Side-chain replacements in a minibinder against an ABM domain protein

The target is an ABM domain-containing protein from Verrucomicrobiota. Its binding site spans a helical surface rich in charged residues and a neighboring stretch of strand, which offers hydrophobic side chains and exposed backbone.

Target sequence: MTTAKPVIVHAGLRVKDGAADEFIKLASSVVEETRKEPGCVRYQLLQDVFDRQTFYFFEEYADENAYQEHRTKPYMTAFRPERERLLDKYLGVRIMSERFIS

Starting binder, 93 residues: GVDPYLFMEIILDYLNNPDDPKKKKEYEKSRKRFYSDIAKLSDEEAVKILRILVKLVEKRMKDFPEIREQLKKIRDALKKVLKEREKRYAASQ

The predicted pose of the binder on its target:
Amino acid sequence: MTTAKPVIVHAGLRVKDGAADEFIKLASSVVEETRKEPGCVRYQLLQDVFDRQTFYFFEEYADENAYQEHRTKPYMTAFRPERERLLDKYLGVRIMSERFIS
Amino acid sequence: GVDPYLFMEIILDYLNNPDDPKKKKEYEKSRKRFYSDIAKLSDEEAVKILRILVKLVEKRMKDFPEIREQLKKIRDALKKVLKEREKRYAASQ
Repeated sequence: MTTAKPVIVHAGLRVKDGAADEFIKLASSVVEETRKEPGCVRYQLLQDVFDRQTFYFFEEYADENAYQEHRTKPYMTAFRPERERLLDKYLGVRIMSERFIS
Repeated sequence: GVDPYLFMEIILDYLNNPDDPKKKKEYEKSRKRFYSDIAKLSDEEAVKILRILVKLVEKRMKDFPEIREQLKKIRDALKKVLKEREKRYAASQ
């Protein structure tokens, strides 16, 4: 039995001018579905306070398997082409593990 | 199924994290599966998917100049296969 290692993901993108409201609507549906996944600990869509076209997803999954299962969900498959249509610039993804010792 | 958008994410995961052996392994596995699945598709379906992925790679070359040369190599390899499948599809019409 391997000890579970949470996976933390920060993804960023800038949407096209005028696309913010449509992106929020589409992405909010994905947030709702993702939060139902048993392996999803956290899934947040965040918008930059000043640059209203810039968004981040802050995500946490119980382990690598949970993260990979999320990536293949039908609503993720459907979302990616719509996200690409609204995309101005992809800012990238950071995948991280928590570090804490008490 | 064949998902060019997810494969593009996996490509970026690797190219932006080249020293992470998990990212390299994921990329190599995904690349092998992508080409294997493309080979099983009809020429029409393969052309559609390859065109999408070429466009995705070209856009990321603009967004990520530090890995542009690595992305260009991937794009050029994809274009080779795309040209071959386009010729076969046209010949079958």

At the start, the binder's first helix lies against target R71, R80 and R83, its second reaches target Q68 and I95, and its third, with the following loop, runs from target E84 to G92. Each trial modifies the best design so far, the incumbent, and its replacements are carried forward only if they improve on it. All structures and effects on binding are computed, and none has been tested by experiment.

In trial 1, D13E and K22R are predicted to make the binder stickier toward the target. The longer E13 keeps the salt bridge to target R71 and the contact with I95, while reaching V93 and hydrogen bonding to Y67. Binder N16 and N17 also gain hydrogen bonds to the backbone of target V93. R22 only grazes the target, so E13 is the likelier contributor, though it is not tested alone. Both replacements are kept.

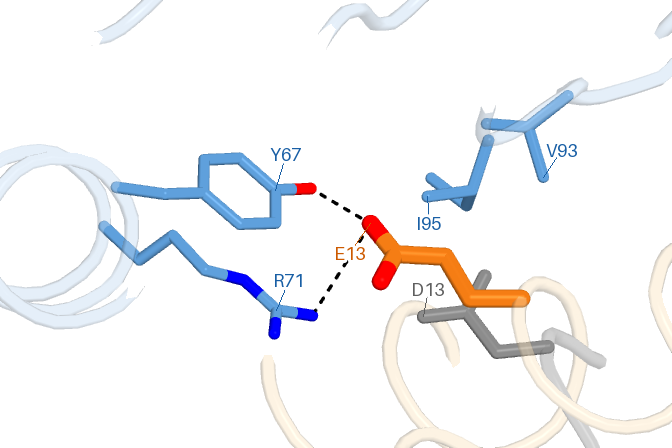
D13E is shown with the old side chain in gray, the new one in orange, and target Y67, R71, V93 and I95 in blue. Each close-up shows one of several predicted models, with close polar atoms joined by dashes; the text counts only contacts that most of the models share.

Trial 2 checks E26T, R60I and D63G in silico, and they look like a large downgrade. T26 gives up the hydrogen bond to target Q68 and the salt bridge to R71. I60 trades a salt bridge with target E84 for contact with Y90, and G63 lets go of target K89 and the Y90 backbone. The combined loss of polar pairings probably explains the result.

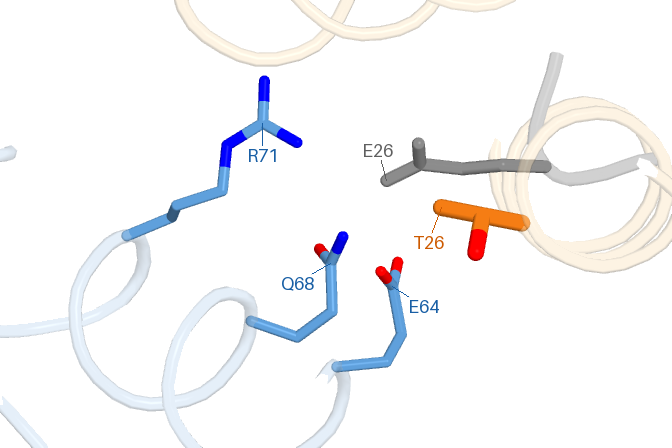
E26T is shown with target E64, Q68 and R71.

Trial 3 combines E9A, D20Q and L56K, for a large predicted loss of binding. Binder E9 pairs with target R71, R80 and R83, which alanine cannot do. Q20 gains a hydrogen bond to the backbone of target I95, and K56 a salt bridge to target E84, but these do not rescue the design. Leaving the arginine cluster without this acid is a plausible cause.

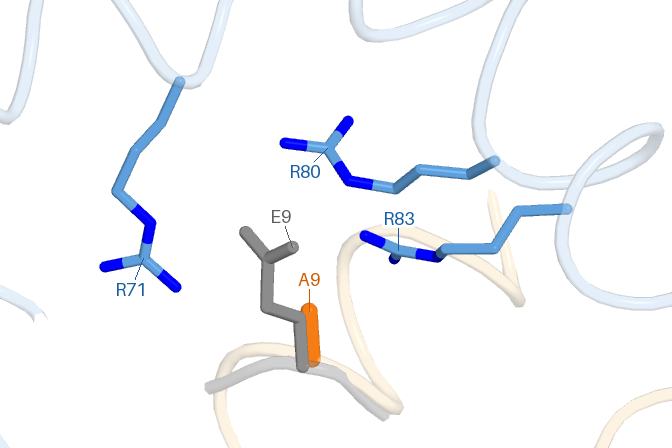
E9A is shown with target R71, R80 and R83.

In trial 4, the mutant with E9D, N16L and K59R looks like an improvement in the model. The shorter D9 loses target R71 but still pairs with R80 and R83. L16 exchanges a backbone hydrogen bond at target V93 for contact with G92. Where K59 bonds to the backbone of target D88, R59 bonds to that of E84 and L87 and adds a salt bridge to E84, as suits its broad guanidinium group. The credit cannot be divided, and all three enter the incumbent.

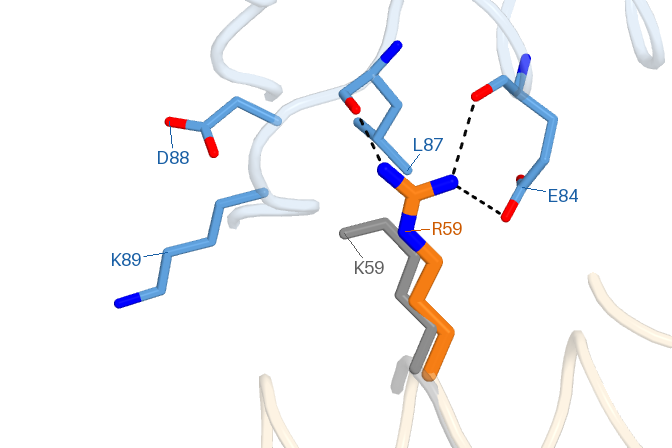
K59R is shown with target E84, L87, D88 and K89.

With Y5M in trial 5, the binder's predicted hold on the target loosens. Y5, early in the first helix, rests against target R80, P81 and E84, whereas methionine no longer reaches E84. The broad aromatic ring seems to cover this patch better than a thin, flexible chain.

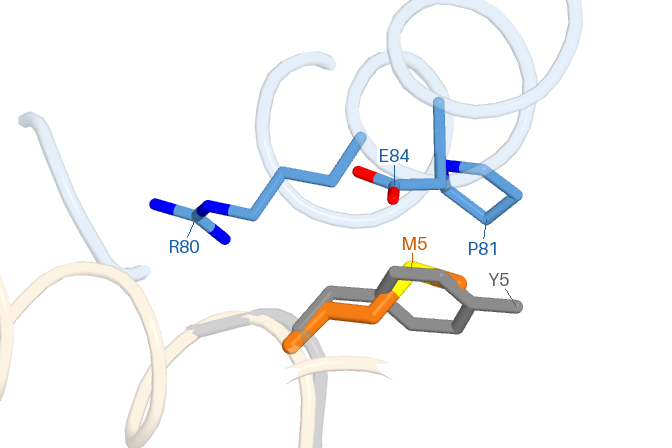
Y5M is shown with target R80, P81 and E84.

In trial 6, I10Y and K23N are expected to leave the binder about as sticky as before. I10 only brushes target R71, while Y10 lies against it and hydrogen bonds to Q68. N23, however, loses the lysine's salt bridge to target E64 and most of its contact with I95, and binder N17 slips from target R94 and I95. The gains and losses may cancel, and the incumbent stays.

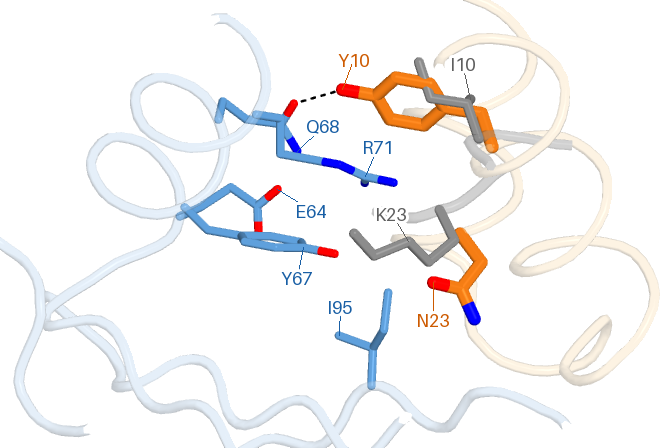
K23N and I10Y are shown with target E64, Y67, Q68, R71 and I95.

Trial 7 evaluates E13Y and L56K computationally, and the pair looks like a severe downgrade. Y13 still touches target Y67, R71, V93 and I95, but lacks the glutamate's hydrogen bond and salt bridge. K56 lies against target E84 as leucine does, this time without a salt bridge. Filling the space at position 13 appears insufficient, although K56 may share the blame.

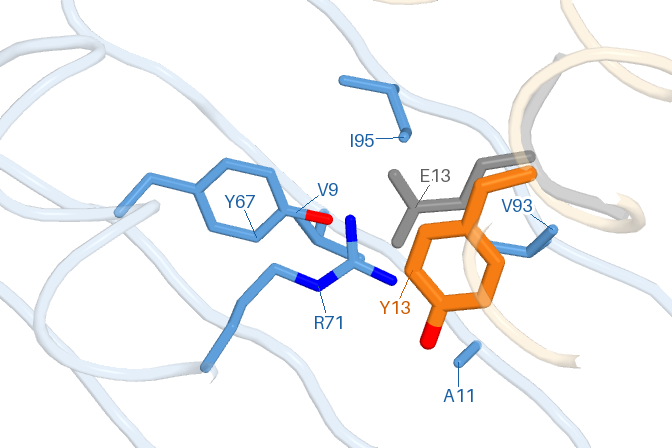
E13Y is shown with target residues including Y67, R71, V93 and I95.

Trial 8 brings L6A, D63K and F64M, a large loss for modeled binding. A6 keeps target R80 but falls short of R71. K63 finds a salt bridge with target D88 while abandoning K89 and the Y90 backbone. M64 retains only Y90 of the target stretch from Y90 to G92 that phenylalanine covers. Reduced coverage of both helix and strand probably outweighs the new charge pair.

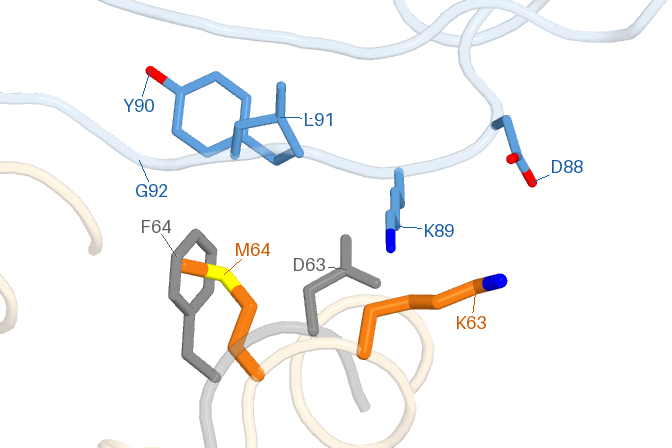
D63K and F64M are shown with target D88, K89, Y90, L91 and G92.

The L16T and K23I mutant of trial 9 looks like a wash in the prediction. T16 leaves target G92 and only skims V93 and R94, while I23 keeps target I95 but cannot pair with E64. Binder E26 also loses its polar bonds to target Q68 and R71. These interactions appear dispensable here, but neither replacement is kept.

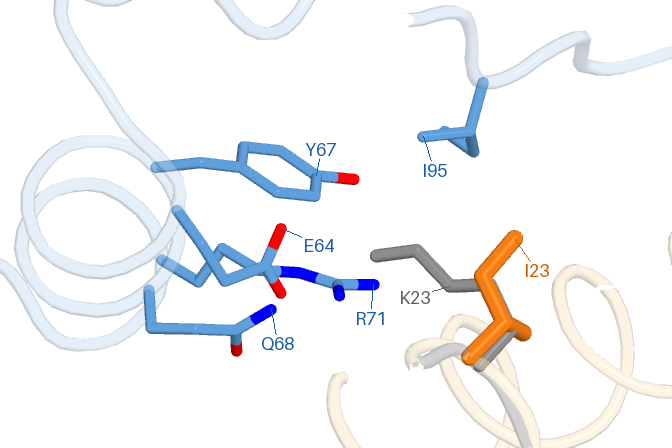
K23I is shown with target E64, Y67, Q68, R71 and I95.

With L56F in trial 10, the computed hold on the target weakens. Either side chain meets target E84 from the third helix. Elsewhere, binder L12 loses contact with target Y90 as binder R60 gains a hydrogen bond to it. The bulkier ring may disturb nearby packing, though its own contacts do not explain the result.

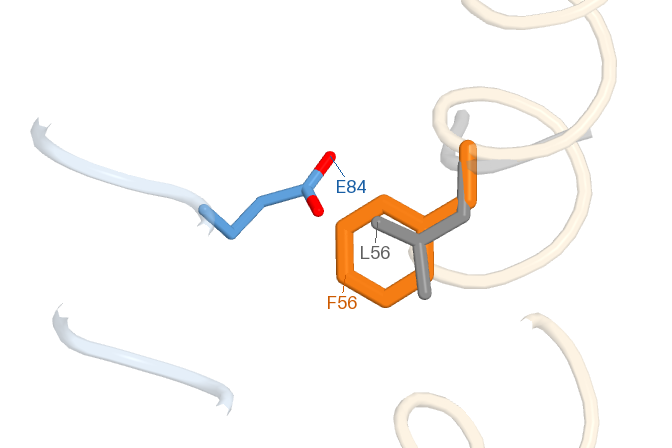
L56F is shown with target E84.

In trial 11, E13K and D63N are predicted to render the binder less sticky. K13 still hydrogen bonds to target Y67, but loses V93 and puts a positive charge beside R71 in place of a salt bridge. N63 preserves the aspartate's contacts with target K89 and the Y90 backbone, so the charge reversal is the likelier cause.

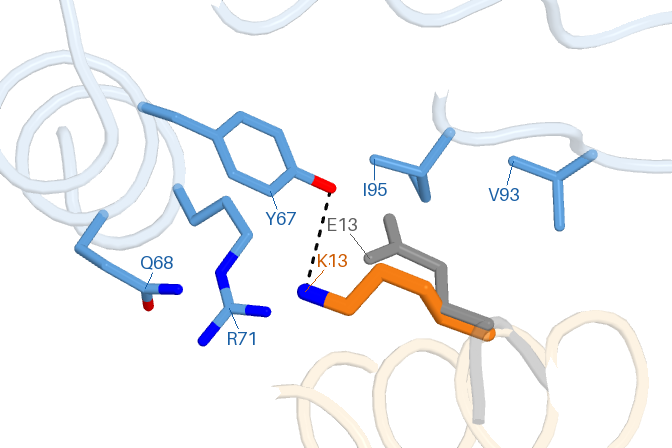
E13K is shown with target Y67, Q68, R71, V93 and I95.

Trial 12 checks K23P in silico, and it looks like an upgrade. Proline, in the second helix, stays against target I95 and removes a positive charge near R71, at the cost of a salt bridge to E64. Binder R22 shifts from target E64 to a hydrogen bond with the M96 backbone. Asparagine and isoleucine also remove the charge, with no net gain in their paired trials, so proline's rigidity or the repositioned R22 may matter more. P23 joins the incumbent.

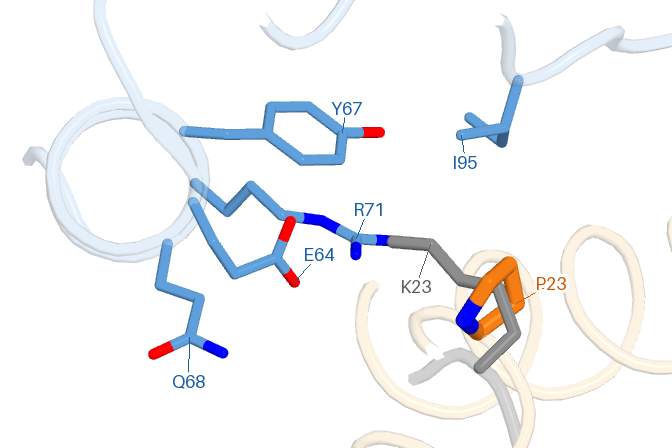
K23P is shown with target E64, Y67, Q68, R71 and I95.

Trial 13 introduces E26M, R59Q and R60Y, a predicted loss for binding. M26 keeps contact with target Q68. Q59 loses the bonds to the backbone of target E84 and L87, while Y60 hydrogen bonds to E84 and leans on L87 and Y90. Neither position now forms a salt bridge with target E84, which suggests that this acid favors positive partners here.

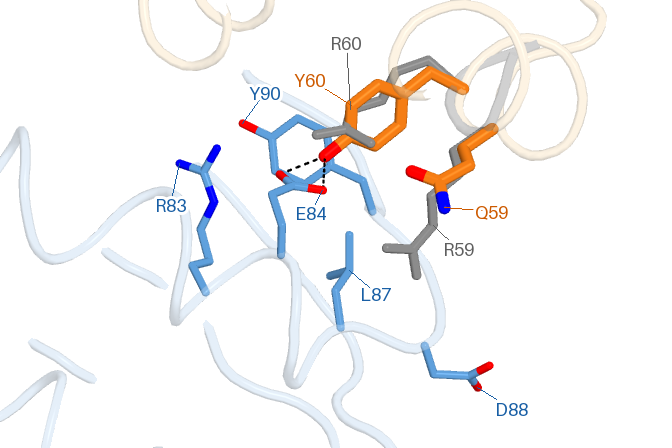
R60Y and R59Q are shown with target R83, E84, L87, D88 and Y90.

The I10S mutant of trial 14 looks about level with the incumbent in the model. Serine turns a glancing contact with target R71 into a hydrogen bond, and binder E26 regains its salt bridge to that arginine, while binder D3 loses its bridge to target R80. As with tyrosine at this position, an added hydrogen bond brings no evident benefit, and I10 stays.

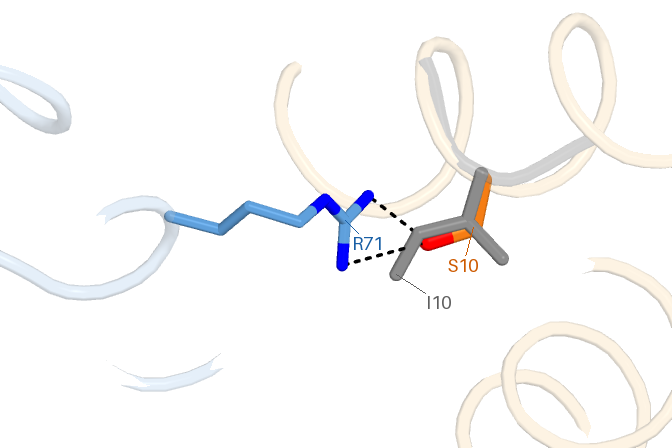
I10S is shown with target R71.

With L6A, R22G and R59Y in trial 15, the predicted hold loosens greatly. A6 again loses target R71. G22 forfeits hydrogen bonds to target S97 and the M96 backbone, and Y59 makes no lasting contact where arginine grips target E84 and L87. All three helices lose interactions, so no single replacement can be blamed.

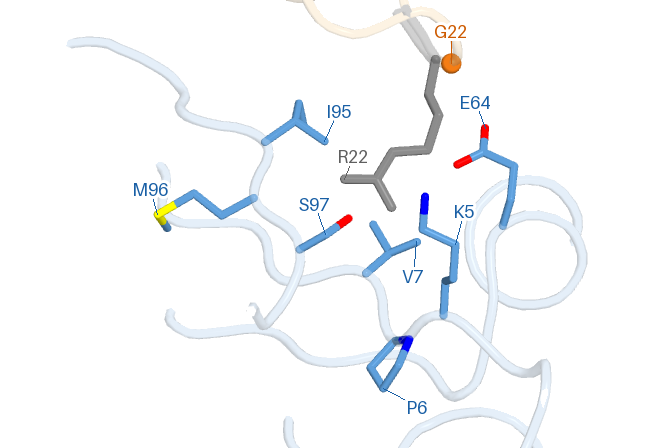
R22G is shown with target residues including E64, I95, M96 and S97.

In trial 16, L6A, E26D and F64S are computed to make the binder less sticky. D26 gains a hydrogen bond to target Q68 and a salt bridge to R71. However, A6 no longer reaches that arginine, and S64 scarcely meets target Y90, leaving L91 and G92 behind. Lost hydrophobic contact seems to outweigh the polar gains.

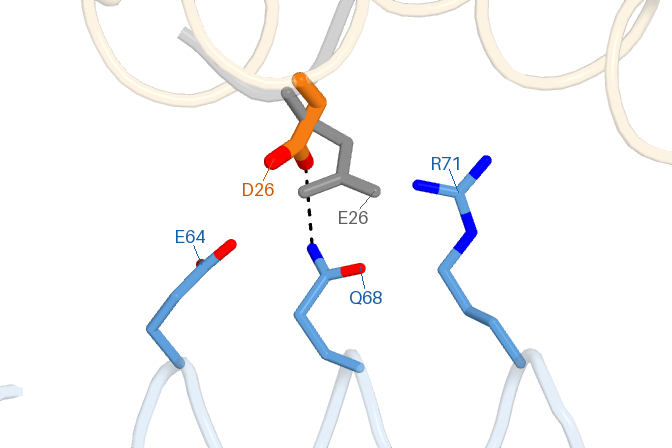
E26D is shown with target E64, Q68 and R71.

Trial 17 models E13S and R22Q, and they look like a downgrade. S13 hydrogen bonds to target R71 but has neither the charge for a salt bridge nor the reach for Y67, V93 and I95. Q22 settles against target E64 instead of bonding to M96 and S97. Either change could account for the decline.

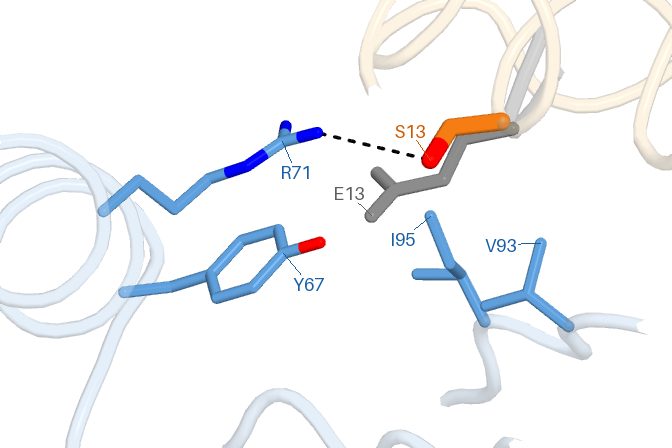
E13S is shown with target Y67, R71, V93 and I95.

In trial 18, the mutant with Y5D, L6Y and L12N is a predicted step backward. Y6 keeps target R71 and R80, and N12 still meets target Y90, though with a polar side chain. D5 places a negative charge near target E84, and binder D3 loses its salt bridge to target R80. Repulsion and the missing ring at position 5 are plausible causes, but neither is isolated.

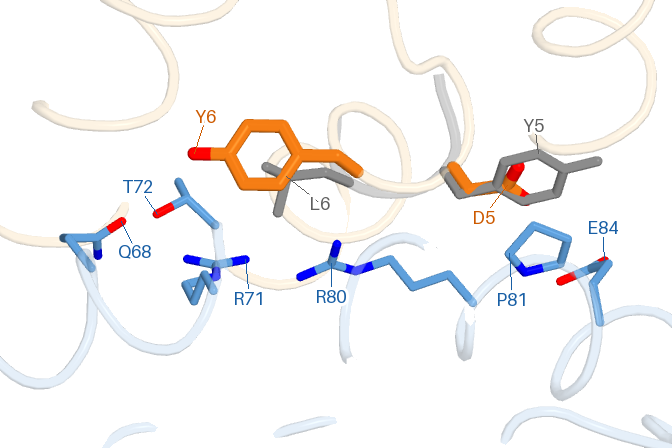
Y5D and L6Y are shown with target residues including R71, R80, P81 and E84.

The best design is the incumbent from trial 12, carrying E9D, D13E, N16L, K22R, K23P and K59R. It is predicted to bind far better than the starting design, and its interface is modeled with confidence.

Final sequence: GVDPYLFMDIILEYLLNPDDPRPKKEYEKSRKRFYSDIAKLSDEEAVKILRILVKLVERRMKDFPEIREQLKKIRDALKKVLKEREKRYAASQ

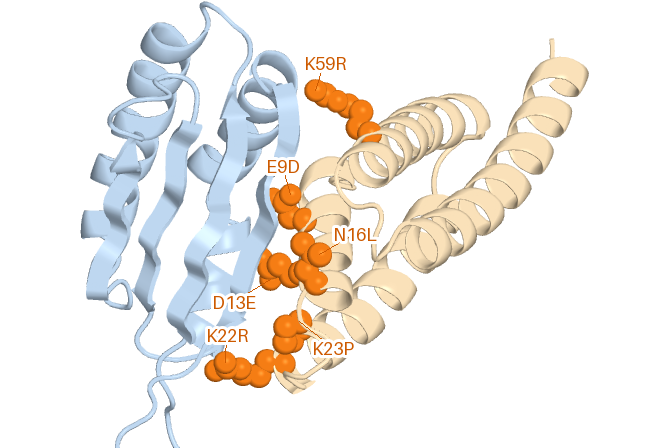
The final complex is shown with the target in pale blue, the binder in pale orange, and side chains that differ from the start as orange spheres.

The predictions favor a first helix that presents acids to the target's arginines: D9 toward R80 and R83, and E13 toward R71, with enough length to reach Y67 and V93. On the third helix, they favor binder R59 and R60 around target E84. Binder Y5, L6 and L56 cover the helical surface, while L12 and F64 meet target Y90. Binder N17, R22 and D63 hydrogen bond to the backbone along the target's strand, and P23 rests against target I95.

Binder positions 10 and 16 appear more tolerant. Although many replacements are tested only in groups, the predictions argue against removing the acid at position 9 or 13, giving up arginine at 22, 59 or 60, shrinking the side chains at 5, 6 or 64, or putting phenylalanine or lysine at 56.